# Mutating a minibinder against a MarR-family transcriptional regulator

Target, a MarR-family DNA-binding regulator from Bacillales: MDARELSQLFSSIYYHCHPHFTVPLSHSSVRALHCIAMNPGTTVRAVAEHLGCAHNTASEILRRLEDKKLIFRKRRRDDERVVELNLTPSGRKVLEEHTGLDIAKLERLLTRIPKEEKDVIFQGFSLLLRRLKEEAPECSTP

Starting binder, 63 residues: GRRRRRGSFFDDDFDDDVEDMKNKLQAIIRTSKDPDIKSLAWDAYIFVKRLGQILRVLRRLLS

Predicted complex (target, then binder):
Amino acid sequence: MDARELSQLFSSIYYHCHPHFTVPLSHSSVRALHCIAMNPGTTVRAVAEHLGCAHNTASEILRRLEDKKLIFRKRRRDDERVVELNLTPSGRKVLEEHTGLDIAKLERLLTRIPKEEKDVIFQGFSLLLRRLKEEAPECSTP
Amino acid sequence: GRRRRRGSFFDDDFDDDVEDMKNKLQAIIRTSKDPDIKSLAWDAYIFVKRLGQILRVLRRLLS
């Protein structure tokens, strides 16, 4: 199996097991939500740096996410000049939709597969993960 | 607690490996100044996350 075949296999799994998106989002909006999930209480400046974009571009993305009720702003308790960004419960759900697979669909599809075939699939994906870990050194700099 | 093993090298080690790879990819996304590298790291992060999900469901169904 070559890289093209592996890519097509994974795309096929995604095609069958992707979630229904309750809120469609752009690539940058998903990355902004992810930044906030990993850094609760972060700022517009930090999100802009994470996205690699201008401050006003990040501010516009975040305003749209707030309008959709996916994030909320709160003034820092010890310094009210600092506005902190956090995900709402809806924001965490929508982020998972855009970054993961539908676990219920995946489970329903895999349950129908005989145990021996499940074992082969499990070993195949486990080997892939092991190979990726071995090929990804701690430092990728020259 | 005592770790439960199925006699396979795939059990709890893949969860730790998935999380470690996600963390390293997130660090690249955060610190790289090259937008092409950021894009590749994001795609790789999503792939590893979904691969982890597939493995966890399979482990549950096989146990």

The site is mostly helical. The binder's second helix runs from target H27, R31 and H34, past the T99–L101 segment, to a hydrophobic surface including L106, L110, F122 and F125. Its first helix meets target F122, L129, K133, H34 and M38.

All structures and binding outcomes here come from computational prediction, not measurement. Each mutant is compared with the parent sequence, the best design so far.

## 1. W42->Y + F47->V + Q53->H + L58->W

On the second helix, W42 lies against target R31 and H34, F47 against F10, L128 and L132, and L58 among L110, K118, I121 and F122. Q53 hydrogen-bonds to target E96 and the L101 backbone.

The mutant is predicted to be severely damaging and is dropped. No reliable complex emerges, and the four mutations cannot be separated here.

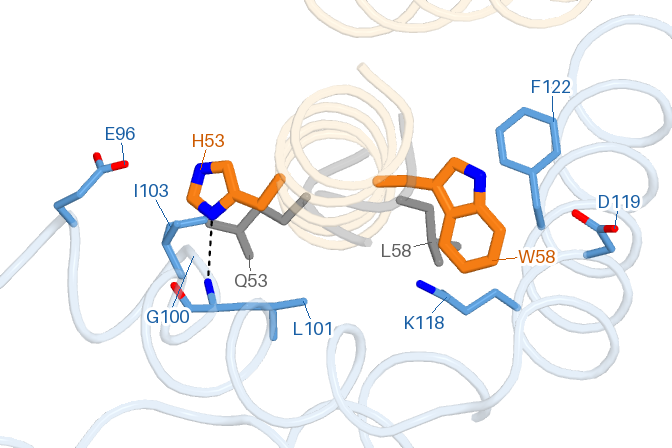
L58->W and Q53->H near target E96, L101 and F122, with old side chains gray, new ones orange and target residues blue. Throughout, dashed lines are the polar contacts of just the one model drawn; the text counts only contacts that most of the models share.

## 2. K49->T + R50->E + I54->E

Midway along that helix, K49 forms a salt bridge with target E96, R50 hydrogen-bonds to the G100 backbone, and I54 nestles among I13, L101, L106 and F125.

Predicted binding weakens sharply, with no dependable placement, and the parent sequence stays. Burying a carboxylate at 54 is a plausible cause, though the lost salt bridge and reversed charge at 50 may contribute.

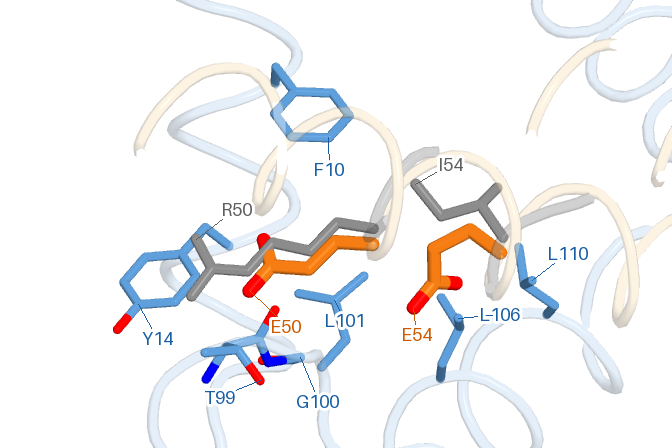
R50->E and I54->E laid onto the parent's pose, near target Y14, L101 and L106.

## 3. L55->S

Binder L55 rests against two target rings, F122 and F125. Serine is predicted to weaken binding, so leucine remains. S55 reaches only F122, suggesting that a small polar side chain covers this aromatic surface poorly.

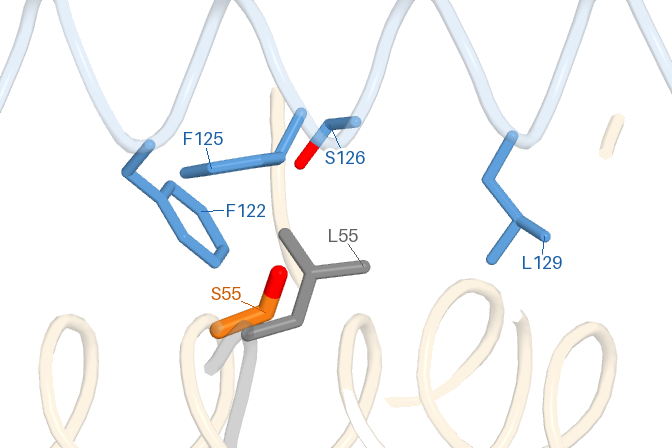
L55->S beside target F122, F125, S126 and L129.

## 4. L62->W

Near the binder's C-terminus, L62 touches target K118, D119 and F122. The mutation is predicted to be damaging and is discarded. Tryptophan keeps only D119, perhaps because its rigid ring cannot settle where leucine does.

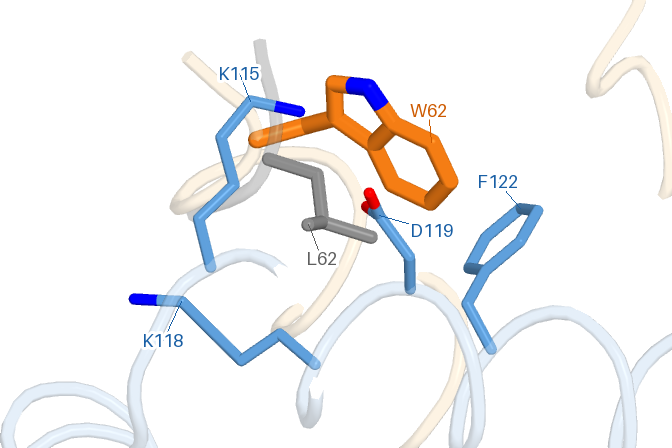
L62->W beside target K115, K118, D119 and F122.

## 5. L58->W

This mutant isolates the change at binder L58, which sits among target L110, K118, I121 and F122. It is predicted to weaken binding greatly, and L58 stays. No convincing bound arrangement appears, probably because the pocket is too small for tryptophan. This mutation could alone account for mutant 1.

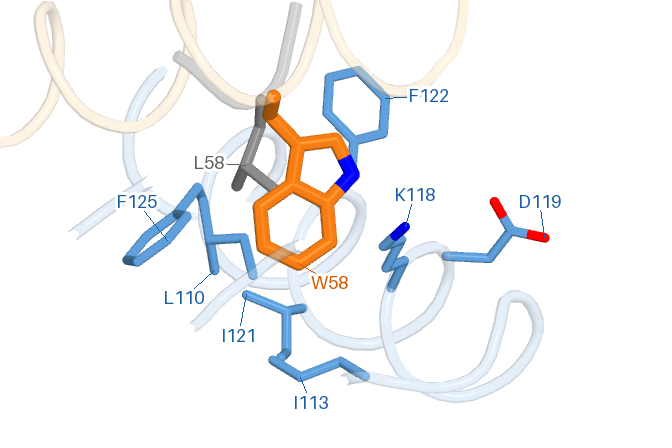
L58->W among target L110, K118, I121 and F122.

## 6. L55->Y

Tyrosine now replaces the binder leucine lying on target F122 and F125. The change is predicted to be damaging and is not kept. Like serine, tyrosine retains F122 but loses F125, so leucine's nonpolar, branched shape seems to matter more than size alone.

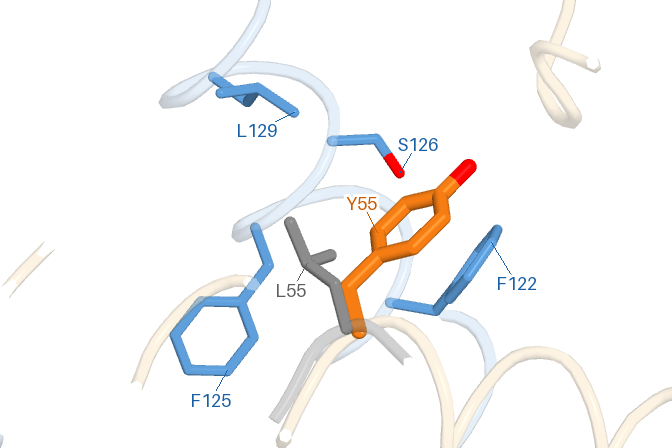
L55->Y beside target F122, F125 and L129.

## 7. M21->L + R30->N + R50->Q

On the first helix, M21 touches target L129, L132 and K133, while R30 grazes target H50. Binder R50 lies against target Y14, G100 and L101.

The combination is predicted to be advantageous and becomes the parent sequence. N30 hydrogen-bonds to target H50, L21 gives up L129, and Q50 bonds to the backbone of T99 instead of G100. The new histidine bond may help, but no mutation is isolated.

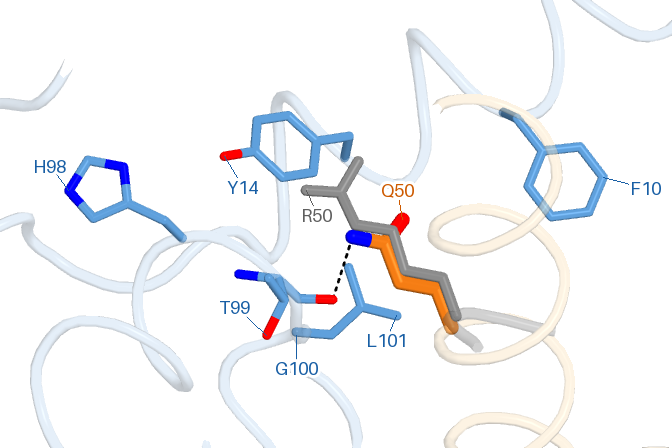
R50->Q beside target Y14, T99, G100 and L101.

## 8. D11->P + I46->L + F47->N + R59->I

Binder loop residue D11 and helical R59 only brush target F122. I46 touches target T99, and F47 meets F10, L128 and L132.

These mutations are predicted to be tolerated, without a gain, so none is kept. L46 holds target T99 and N47 retains only F10, while I59 settles on F122 and L55 gains L129. Either the F47 ring is dispensable or the new contacts offset its loss.

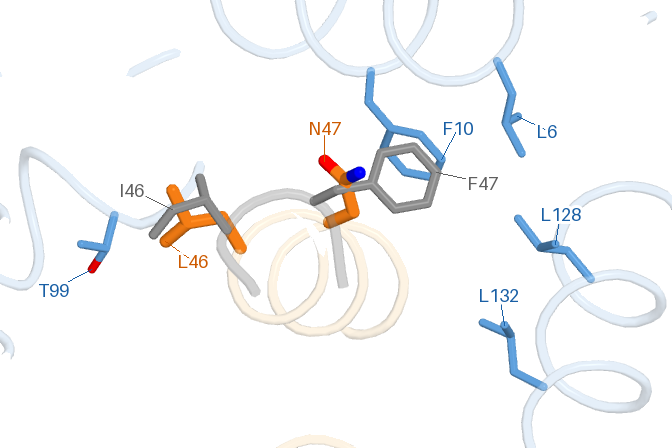
F47->N and I46->L near target F10, T99, L128 and L132.

## 9. K38->I + Q50->G + V57->F

Along the second helix, K38 touches target G52, Q50 engages Y14 and T99–L101, and V57 fits against L106, E107 and L110.

A large weakening of binding is predicted, leaving the parent sequence unchanged. The binder has no trustworthy placement. Glycine may loosen the helix, and phenylalanine may crowd a valine-sized space.

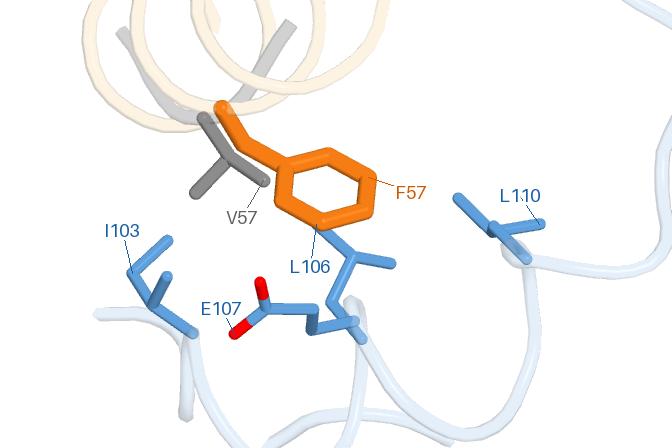
V57->F beside target I103, L106, E107 and L110.

## 10. N30->Q + S39->D + A44->M + Q50->R

Binder N30 hydrogen-bonds to target H50, and binder Q50 to the T99 backbone. S39 skims target R31, while A44 has no lasting partner.

The set is predicted to be tolerated, about level with the parent sequence, which stays. Q30 bonds to target N39, D39 forms a salt bridge with R31, and R50 bonds to the H98–G100 backbone. The cost of stripping water from these polar groups may cancel their benefit.

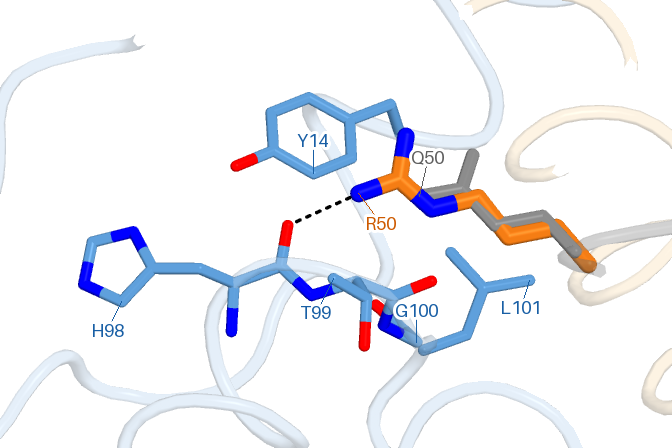
Q50->R beside target Y14, H98, T99 and G100.

## 11. F10->Y + N30->Q + I46->V + Q50->R

Binder F10, in a loop, lightly contacts target F122. N30 bonds to target H50, while I46 and Q50 both engage target T99.

This mutant is predicted to strengthen binding and is carried forward. Y10 lies on target F122 and hydrogen-bonds to D119, V46 keeps T99, and R50 bonds to the H98 and G100 backbone. Binder D43 gains a bond to target H27. Mutant 10 shares Q30 and R50, so the difference may lie in the tyrosine hydroxyl, the smaller V46 or the absence of D39 and M44.

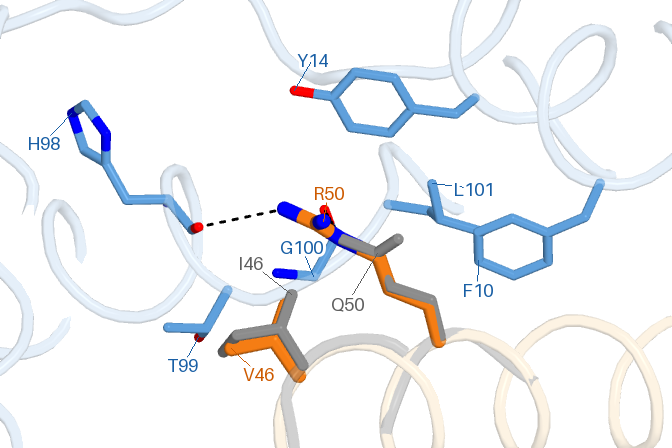
Q50->R and I46->V near target F10, Y14 and H98–L101.

## 12. W42->F

Binder W42 spans target H27, V30, R31, H34 and T99. Phenylalanine is predicted to be advantageous and joins the parent sequence. It keeps all those partners except H27. Binder I29 shifts from target H50 to H34 and M38, and Q30 bonds to target N39, suggesting that the smaller ring lets the first helix seat better.

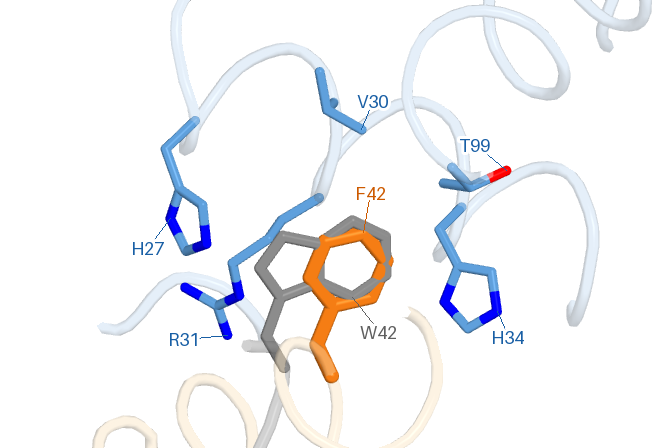
W42->F among target H27, V30, R31, H34 and T99.

## 13. S39->A

Early in the second helix, S39 leans on target R31. Predicted binding is essentially unchanged, and serine stays. Alanine makes the same contact, so the hydroxyl appears unnecessary.

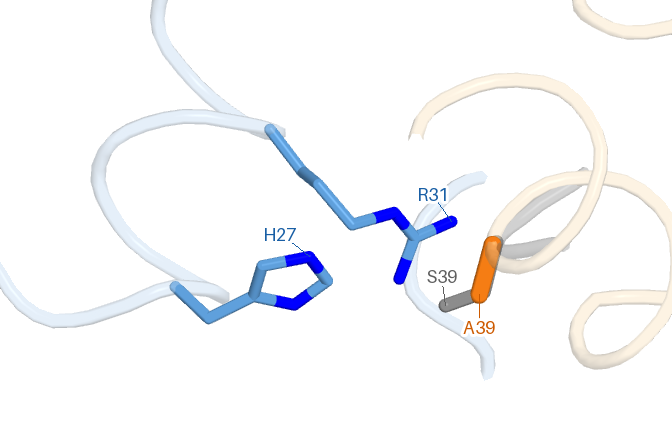
S39->A beside target H27 and R31.

## 14. Q30->F

Binder Q30 touches target M38 and hydrogen-bonds to N39. The mutation is predicted to be tolerated but brings no gain and is not adopted. The ring covers target H34, C35, M38 and H50, apparently an even trade for the hydrogen bond and binder I29's lost contact with M38.

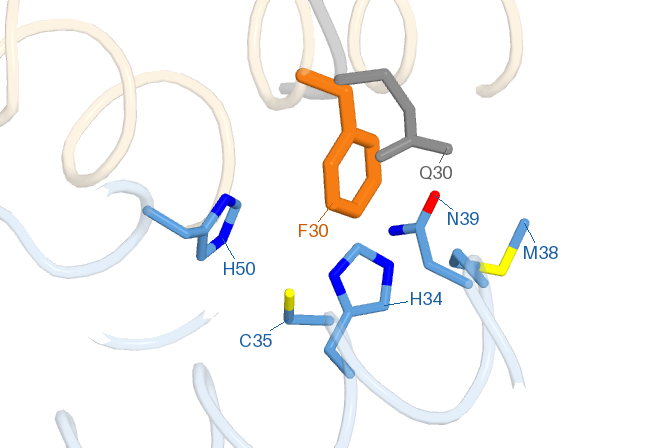
Q30->F among target H34, C35, M38, N39 and H50.

## 15. F14->V + L40->I + A41->N + F42->M

Binder F14 rests on target F122, and F42 on V30, R31, H34 and T99. L40 and A41 make no persistent target contact.

The mutant is predicted to be highly damaging and is dropped. V14 only grazes the target, M42 loses V30 and T99, and binder I29 loses H34. Removing both rings likely thins the packing, though asparagine at 41 may also destabilize the helix.

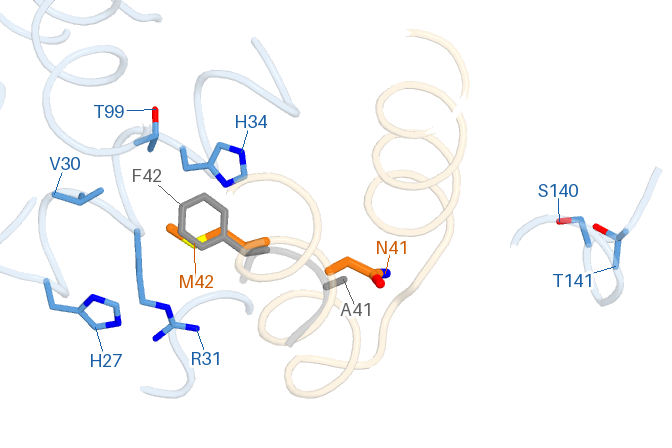
F42->M and A41->N near target V30, R31, H34 and T99.

## 16. F9->S + S39->I + A44->V

Binder loop residue F9 brushes target F122 and Q123, S39 touches R31, and A44 has no steady partner. The changes are predicted to be neutral, and the parent sequence stands. I39 keeps target R31 while S9 and V44 sit clear, consistent with peripheral roles.

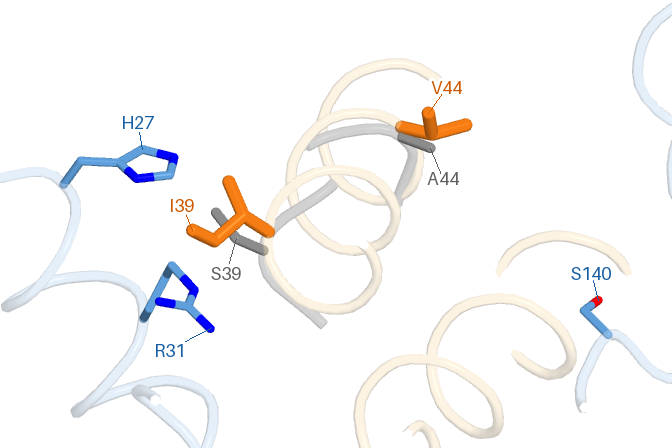
S39->I and A44->V near target H27, R31 and S140.

## 17. L40->K + F47->P + Q53->L

Binder L40 lies off the interface, while F47 meets target F10, L128 and L132. Q53 touches target G100 and I103 and bonds to the L101 backbone.

Binding is predicted to weaken, so the mutant is set aside. P47 loses its target contacts, and L53 loses the hydrogen bond. Since asparagine at 47 is tolerated in mutant 8, helix distortion by proline or the missing bond may matter more than the missing ring.

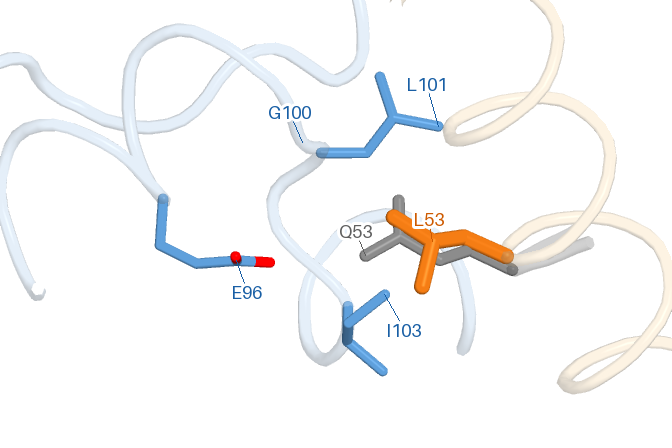
Q53->L beside target E96, G100, L101 and I103.

## The resulting design

Mutant 12 is the best overall and is predicted to bind far better than the start. It carries F10->Y + M21->L + R30->Q + W42->F + I46->V, with position 50 back at arginine.

Final sequence: GRRRRRGSFYDDDFDDDVEDLKNKLQAIIQTSKDPDIKSLAFDAYVFVKRLGQILRVLRRLLS

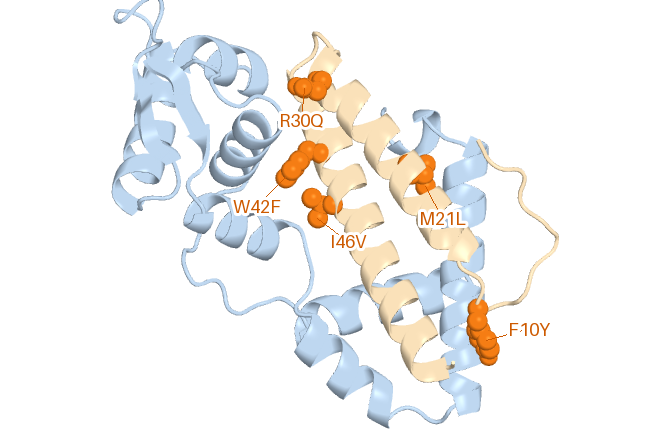
The final complex, with the target pale blue, the binder pale orange and side chains that differ from the start as orange spheres.

## What this target wants

The predictions favor an aliphatic binder face of I54, L55, V57, L58 and L62 against target L106, L110, F122 and F125. Single mutations support leucine at 55, 58 and 62, while the evidence for 54 and 57 comes from combinations.

At binder position 42, phenylalanine is favored over tryptophan against target V30, R31 and H34. Hydrogen-bond donors suit the target's H98–L101 backbone: arginine or glutamine at 50, and glutamine at 53. The best design also sets Y10 and F14 on target F122, and pairs D17, K49 and R60 with target K133, E96 and E107, respectively. Binder positions 30, 39 and 44 accept varied side chains.

The predictions argue against tryptophan at 58 or 62 and serine or tyrosine at 55. Less directly, they disfavor acidic residues at 50 and 54, a large ring at 57, losing both rings at 14 and 42, and glycine or proline in the middle of the second helix.